Client: My target is a YopX protein domain-containing protein: MREIEYRVWDKIEGEMYIVEEINFTFKTATVIKRKNERALRVYFHTREVKLMQYIGSKDRNDVKIYEDDIIRHHSNKDKTDYIIKWHDASFGFIARPIKEKPGRPHLNQATMLSYEVVGNIYKNPELLRGE

My starting antibody Fv is: VH: EVQLVESGGGLVQPGGSLRLSCAASGFTSDNVILTWVRQAPGKGLEWVSYIIPDDPLTYYADSVKGRFTISRDNSKNTLYLQMNSLRAEDTAVYYCARSFLSPRSENKIVWGQGTLVTVSS VL: DIQMTQSPSSLSASVGDRVTITCQASQDIRQFLNWYQQKPGKAPKLLIYDADSLKTGVPSRFSGSGSGTDFTFTISSLQPEDIATYYCQQFYKLPVTFGQGTKVEIK

Structure prediction before any mutation:
């Protein structure tokens, strides 16, 4: 059975939250910073609060991979990092290379054992400038 | 200064119509939930309607569904409540408010001063 | 919709008395509850948010406690300016709903 999880970036507070509950009709969520901490109720359909989906796969370090994560091959053989994005044409998540290059890794569990999450576009904007 | 100012209240006969306005200042209303709440004379507070800004989803109390319409004009930073087929039980002070979830550093709970609607023959 | 029930409907107390108002939710709302003060002819004013957090600028004699279904609002030492009607309000689920109010008067 596919595990369904989300996280929320709150740009106003500068915090990443774990999602406990979602109301899609009113675009509200109950979020927590850490397990057993006080929860918040937030509106997630704005430029200031971004909802991100768990893609259903983990990296080599058993870290869950979410939408807008930045991943890297563990040996850096590709000479680029990738951003996890929803791709409308394929109806799924893809690993978009930050540097233009042919090809990209498939987002399946076997392939992701060669990759690691190195950050995300909100907490690690420096990774988007490359090198 | 953050403010909400209601207007458009007055006396109307049963079956009549009225449009309330809520002018917002000191913030842009396009990134928050806005609501109408009413209070009948001598009674408690009752929510009436919500509007969600970026994806104009509207929600209504059962007592007003089909008769009231909430809307927003972002260019004027103004919230509206169109009230049709008014009944005596709609007599109340109508407040607009920023609807509340957990307060955040810049998103304070704000109420307008209210506007009185009286539905009477 | 989540129903909020306040007790008592009204009370009368002397200046300096401790005043306690309770609010009960029809289902578990965790800590997602606010307390408002409303004076005649005025809009409601937020005093306590998230059950127990005092809004900036509100006197420390006001406090709140509770979670789940049972909540308490307290004025530790009633002052003449505290004459008002007090409301609890849940925001766990839309639509937000209010208690029926508690009218506080001075003897």
């Amino acid at each position: 059975m596919r595990e369904i999880e989300y996280r929320v970036w709150d740009k106003i507070e500068g915090e990443m939250y774990i999602v406990e509950e979602i109301n899609f009709t009113f675009k509200t969520a109950t979020v927590i910073k850490r397990k057993n901490e006080r929860a918040l109720r937030v509106y997630f359909h704005t430029r200031e609060v971004k909802l991100m989906q768990y893609i259903g796969s983990k990296d080599r370090n058993d870290v869950k991979i979410y939408e807008d994560d930045i991943i890297r091959h563990h040996s850096n053989k590709d000479k680029t990092d990738y951003i996890i994005k929803w791709h409308d044409a394929s109806f799924g998540f893809i690993a978009r290379p930050i540097k233009e290059k042919p090809g990209r890794p498939h987002l399946n569990q076997a392939t992701m054992l060669s990759y690691e999450v190195v950050g995300n576009i909100y907490k690690n904007p420096e990774l988007l400038r490359g090198e | 200064e953050v403010q909400l100012v209601e207007s458009g209240g007055g006396l109307v006969q049963p079956g009549g119509s009225l449009r309330l306005s809520c002018a917002a200042s000191g913030f842009t209303s396009d990134n928050v939930i806005l609501t109408w709440v009413r209070q009948a004379p001598g009674k408690g507070l009752e929510w009436v309607s919500y509007i969600i800004p970026d994806d104009p989803l509207t929600y209504y109390a059962d007592s007003v569904k089909g008769r009231f319409t909430i809307s927003r004009d972002n260019s004027k930073n103004t919230l509206y409540l169109q009230m049709n087929s008014l009944r005596a039980e709609d007599t109340a002070v109508y407040y607009c408010a920023r609807s509340f979830l957990s307060p955040r550093s810049e998103n304070k709970i704000v109420w307008g001063q209210g506007t009185l609607v009286t539905v009477s023959s | 919709d989540i129903q909020m029930t306040q007790s008592p409907s009204s009370l009368s107390a002397s200046v300096g008395d401790r005043v306690t108002i309770t609010c009960q939710a029809s289902q578990d709302i965790r800590q997602f509850l606010n307390w408002y003060q409303q004076k005649p002819g005025k809009a409601p004013k937020l005093l306590i948010y998230d059950a127990d957090s005092l809004k900036t600028g509100v006197p420390s004699r006001f406090s709140g406690s509770g979670s789940g279904t049972d909540f308490t609002f307290t004025i530790s030492s009633l002052q003449p300016e505290d004459i008002a009607t007090y409301y609890c309000q849940q925001f766990y689920k839309l639509p937000v709903t209010f208690g029926q109010g508690t009218k506080v008067e001075i003897k």

Where does it sit?

Consultant: Across the target's strands and adjoining loops. VH CDR-H3 follows target residues Leu40 to Tyr43 and reaches Asp10, while CDR-H2 covers Phe26 and Tyr43. The VL loops meet target Glu20, Glu21 and Arg38 to Arg41. Numbering is sequential along each chain. All structures and binding outcomes here are computed, not measured.

Client: What happens with VH Leu57Tyr + VH Leu101Ala + VL Phe91Ser + VL Lys93Arg?

Consultant: This round is predicted to be damaging. In the parent sequence, the best design so far, VH Leu101 rests against target Thr28 and Arg41 to Tyr43, VL Phe91 against Arg41, and VH Leu57 against Thr25. Shrinking the first two may cost packing, but the variant cannot be placed reliably.

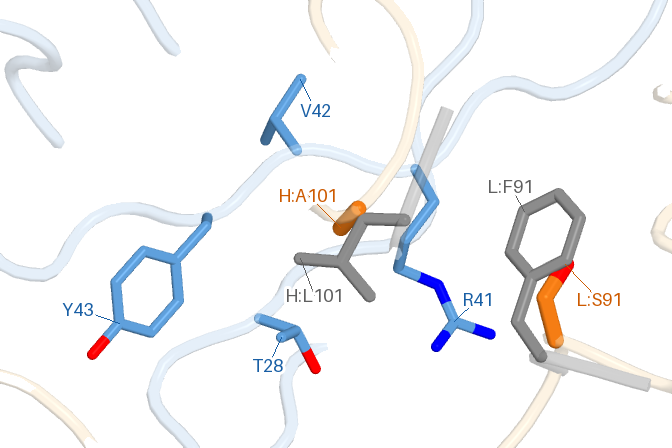
VH Leu101Ala + VL Phe91Ser near target Arg41 and Tyr43, with old side chains gray, new ones orange and target residues blue. Throughout, dashed lines are the polar contacts of just the one model drawn; only those that persist from model to model count as bonds in the text.

Client: And VH Ser102Lys + VH Arg104Glu + VL Tyr92Asp + VL Leu94Pro?

Consultant: These are predicted to be tolerated, without a gain, so the parent sequence stays. VH Arg104 loses its salt bridge to target Asp10, but VH Lys102 takes it over. VL Asp92 trades a hydrogen bond with target Glu21 for a salt bridge with Arg41. The new charge pairs may offset the losses.

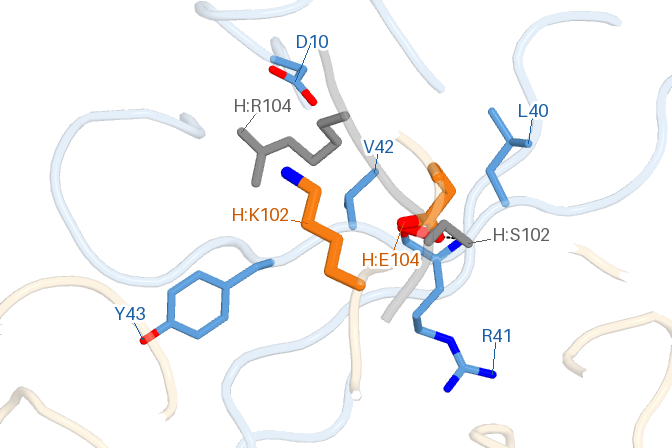
VH Ser102Lys + VH Arg104Glu near target Asp10 and Leu40 to Tyr43.

Client: What about VH Ile52Phe + VL Phe32Val?

Consultant: The pair is expected to reduce affinity sharply. VL Phe32 originally spreads over target Thr30 and Ala39 to Arg41, while VH Ile52 touches Phe26 and Tyr43. No dependable complex emerges afterward. Valine may cover too little surface, or the new phenylalanine may crowd its neighbors.

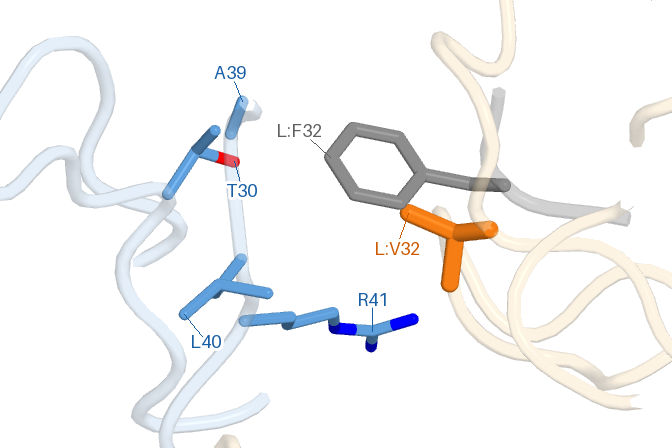
VL Phe32Val beside target Thr30, Ala39, Leu40 and Arg41.

Client: How does VH Asp54Glu + VH Asp55Tyr + VH Arg104Gln + VL Asp52Glu fare?

Consultant: It is predicted to bind much worse. Glutamine lacks the charge that pairs VH Arg104 with target Asp10, and lengthening VL Asp52 could disturb its salt bridge to Arg38. Both are inferences, since the variant's placement is uncertain.

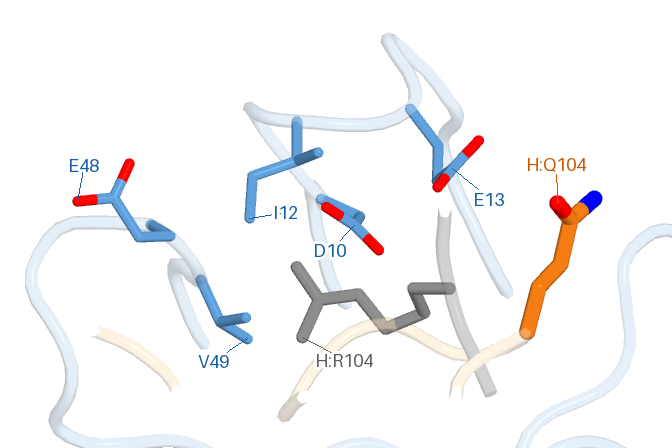
VH Arg104Gln near target Asp10, Ile12 and Glu13.

Client: And VH Asp55Asn + VH Leu101Asp?

Consultant: Predicted binding hardly changes, and neither swap is kept. VH Asp55 has little contact to lose. VH Asp101 gives up leucine's broad packing and only grazes target Tyr43, while VH Pro53 gains contact with His45. The leucine therefore seems replaceable, at least in this combination.

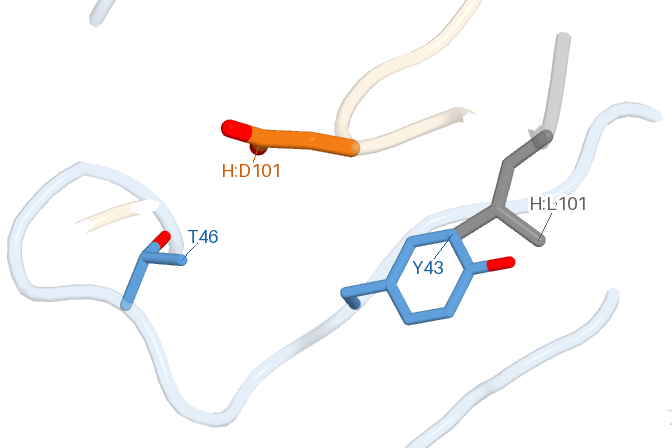
VH Leu101Asp near target Tyr43 and Thr46.

Client: What does VH Leu101Gly + VH Arg104Ser do?

Consultant: It is expected to hurt. The side chains that pack near target Tyr43 and pair with Asp10 both disappear, leaving no trustworthy pose. Since aspartate is tolerated at VH 101, the lost positive charge or glycine's flexibility seems a likelier cause than lost packing.

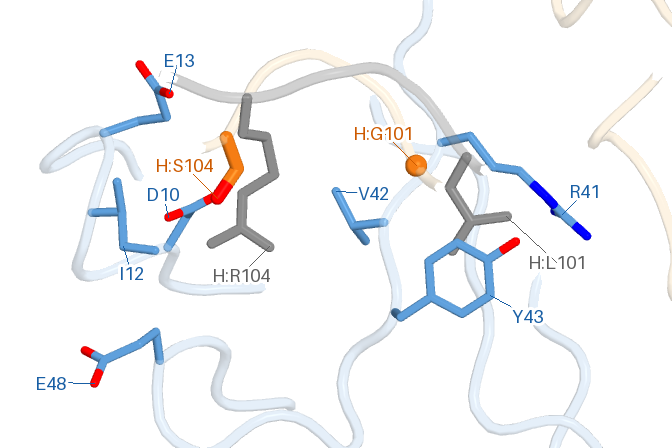
VH Leu101Gly + VH Arg104Ser near target Asp10, Arg41 and Tyr43.

Client: How about VH Ser102Thr + VL Gln31Asn?

Consultant: This is predicted to be advantageous, and it becomes the parent sequence. VH Ser102 hydrogen-bonds to the backbone of target Arg41, whereas threonine, with its extra methyl group, nestles against Arg41, Val42 and Tyr43. VL Asn31 preserves glutamine's contacts with target Arg38 and Ala39. The added packing may outweigh hydrogen bonds lost here and at target Glu13 and Glu21, though neither swap is isolated.

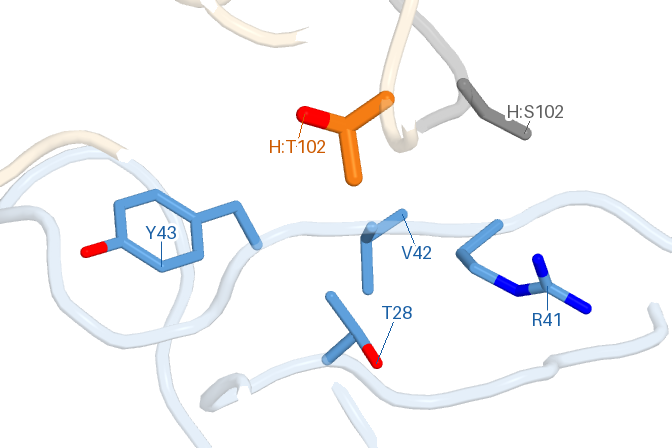
VH Ser102Thr beside target Thr28, Arg41, Val42 and Tyr43.

Client: And VH Asp54Glu + VH Arg104Leu?

Consultant: Together they are predicted to diminish binding. In the new parent sequence, VH Asp54 pairs with target Lys27 and VH Arg104 with Asp10. Glutamate keeps contact with target His45 but loses Lys27, and leucine merely brushes Val42. Either missing salt bridge could be responsible.

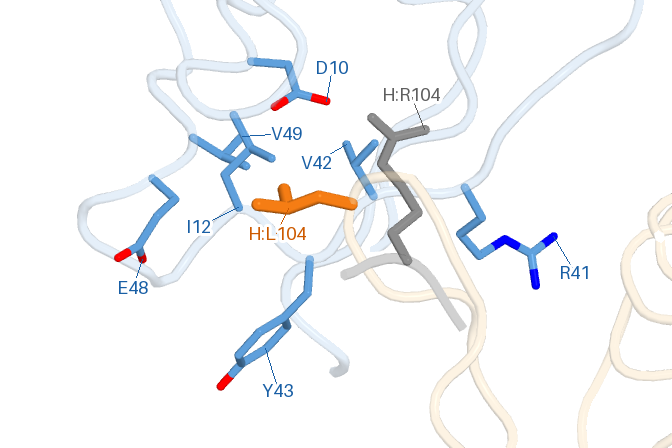
VH Arg104Leu near target Asp10 and Val42.

Client: What comes of VH Asn107Asp + VL Arg30Leu?

Consultant: That variant is predicted to bind worse. VH 107 has no lasting target contact either way. VL Leu30 gives up arginine's salt bridge to target Glu20 and only skims Thr30 and Ala39, which suggests that charge serves this spot better than a nonpolar side chain.

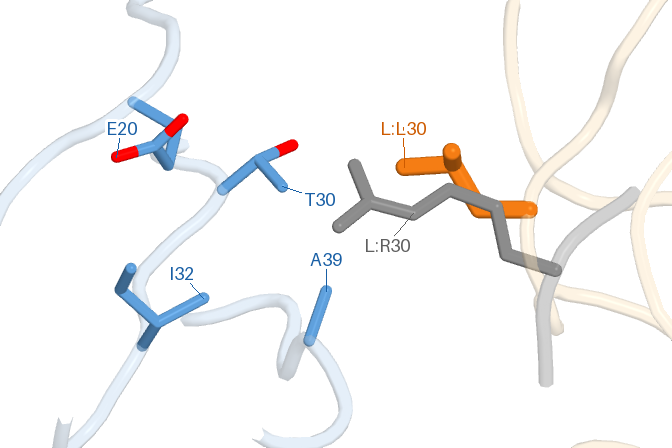
VL Arg30Leu near target Glu20, Thr30 and Ala39.

Client: And VH Pro53Arg + VL Phe91Asn?

Consultant: The round is predicted to be neutral, so the parent sequence stands. VL 91 hydrogen-bonds to target Arg41 through its backbone, which asparagine also does. VH Pro53 lightly touches target Tyr43 and His45, and arginine finds no steady partner. Neither original side chain appears essential.

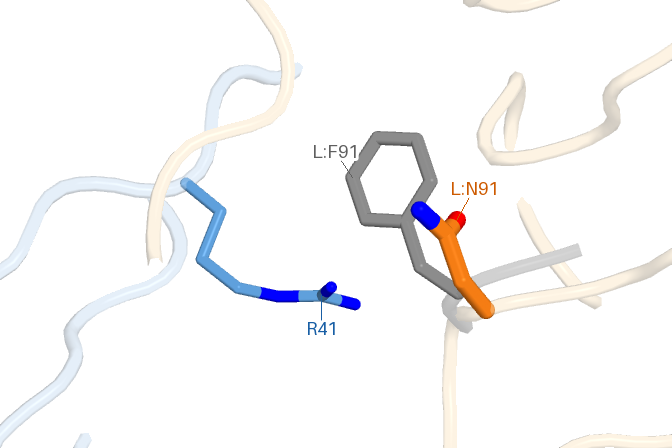
VL Phe91Asn beside target Arg41.

Client: What about VH Pro53Gln + VH Arg104Gly?

Consultant: These swaps are expected to reduce affinity. Neither new residue holds onto the target, the Asp10 salt bridge vanishes, and the binder shifts, with VH Thr102 losing its packing along Arg41 to Tyr43. Because VH 53 has already accepted a replacement, glycine is the likelier cause.

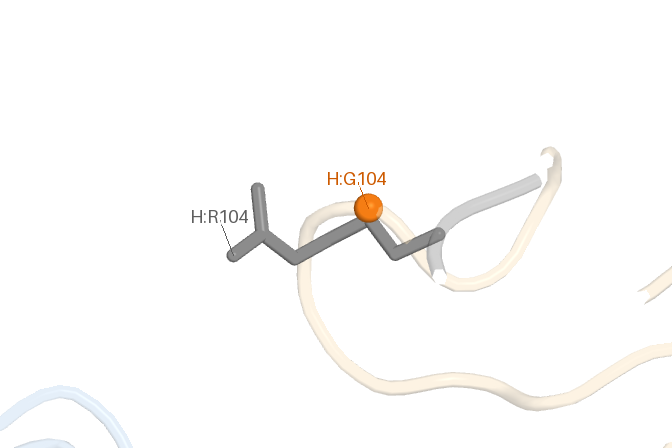
VH Arg104Gly, with no target residue close enough to be drawn.

Client: How does VL Arg30Val + VL Asn31Thr fare?

Consultant: It is predicted to be severely damaging. Valine cannot replace the salt bridge to target Glu20, and branched threonine may upset asparagine's fit against Arg38 and the Ala39 backbone. The modelled arrangement is too uncertain to confirm either idea.

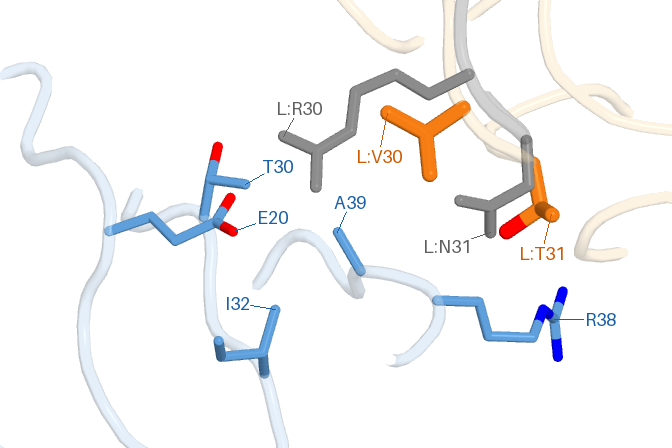
VL Arg30Val + VL Asn31Thr near target Glu20, Arg38 and Ala39.

Client: And VH Ser105Ile + VL Asp52Ile?

Consultant: They are predicted to be tolerated, with no advantage, and are not carried forward. VL Ile52 lies against target Arg38 in place of the salt bridge, and VH Ile105 makes fuller contact with Ile12 than serine does. Nonpolar contact apparently can compensate for this particular charge pair.

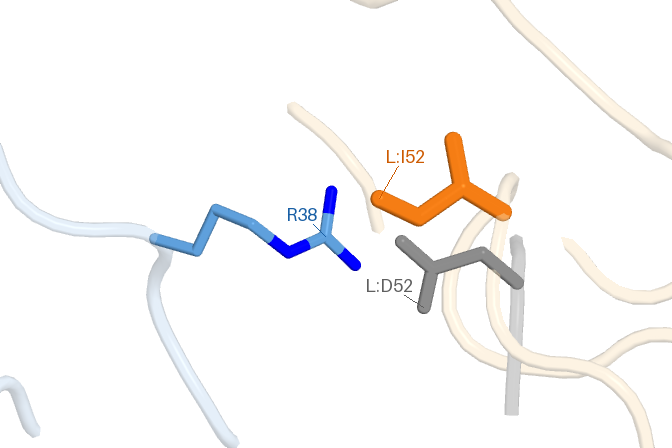
VL Asp52Ile beside target Arg38.

Client: What happens with VH Pro53Ile + VH Arg104Ala + VL Asp50Gln + VL Asp52Asn?

Consultant: The set is expected to hurt badly. It removes the charges that pair with target Asp10 and Arg38, and alters VL Asp50, whose backbone also bonds to Arg38. Those losses may add up, but there is no credible pose from which to read new contacts.

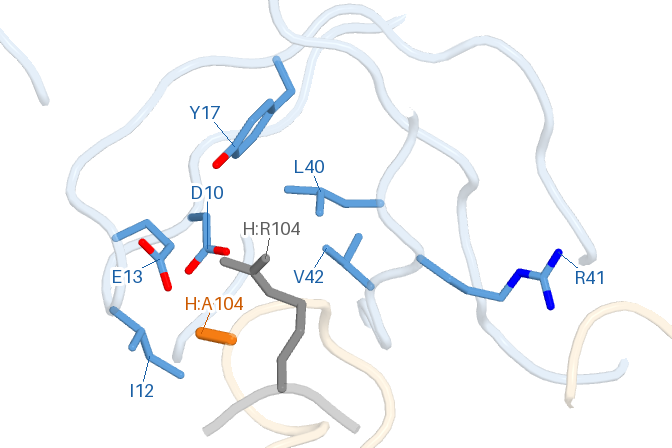
VH Arg104Ala near target Asp10, Tyr17 and Val42.

Client: And VH Thr102Asn + VH Pro103Ser + VL Tyr92Lys + VL Lys93Thr?

Consultant: This round is predicted to boost binding greatly, and all its swaps are kept. VH Pro103 has no stable target contact, but serine bonds backbone to backbone with Arg41, plausibly helped by an amide hydrogen that proline lacks. VL Lys92 exchanges a backbone bond to target Arg41 for a salt bridge with Glu21. VH Asn102 makes less contact than threonine, and VL 93 stays unengaged. Serine and lysine look like the main contributors, although the credit cannot be separated.

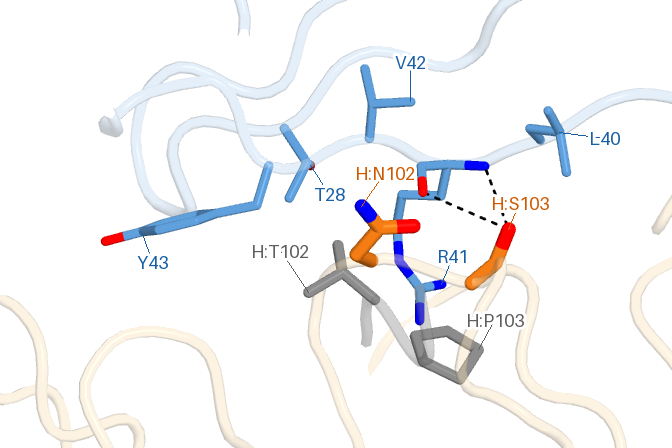
VH Thr102Asn + VH Pro103Ser beside target Leu40 to Tyr43.

Client: Which design is best overall?

Consultant: That one, which is predicted to bind far better than the start. It carries VH Ser102Asn + VH Pro103Ser + VL Gln31Asn + VL Tyr92Lys + VL Lys93Thr: VH: EVQLVESGGGLVQPGGSLRLSCAASGFTSDNVILTWVRQAPGKGLEWVSYIIPDDPLTYYADSVKGRFTISRDNSKNTLYLQMNSLRAEDTAVYYCARSFLNSRSENKIVWGQGTLVTVSS VL: DIQMTQSPSSLSASVGDRVTITCQASQDIRNFLNWYQQKPGKAPKLLIYDADSLKTGVPSRFSGSGSGTDFTFTISSLQPEDIATYYCQQFKTLPVTFGQGTKVEIK

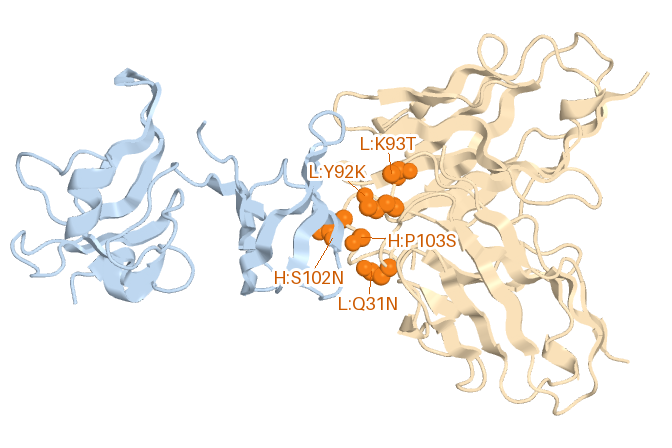
The final complex, with the target pale blue, the binder pale orange and side chains that differ from the start as orange spheres.

Client: So what does this target want from a binder?

Consultant: The predictions favor positive side chains facing its acidic residues: VH Arg104 at Asp10, VL Arg30 at Glu20 and VL Lys92 at Glu21. Every round replacing VH Arg104 is predicted to bind worse, except when a nearby lysine takes over Asp10. Conversely, acidic VH Asp54 suits target Lys27.

They also favor small polar residues that bond to the target's backbone, VH Ser103 at Arg41 and VL Asn31 at Ala39. Aromatic VL Phe32 covers target Thr30 and Ala39 to Arg41, while VH Ile52, Leu57 and Tyr59, with VL Leu94, give target Phe26 hydrophobic company.

VH 53, VH 101, VL 52 and VL 91 appear more forgiving. Avoid leaving target Asp10 or Glu20 unpaired, and be wary of shrinking VL Phe32 or putting glycine in CDR-H3. Since the swaps always come in groups, each single-position preference remains an inference.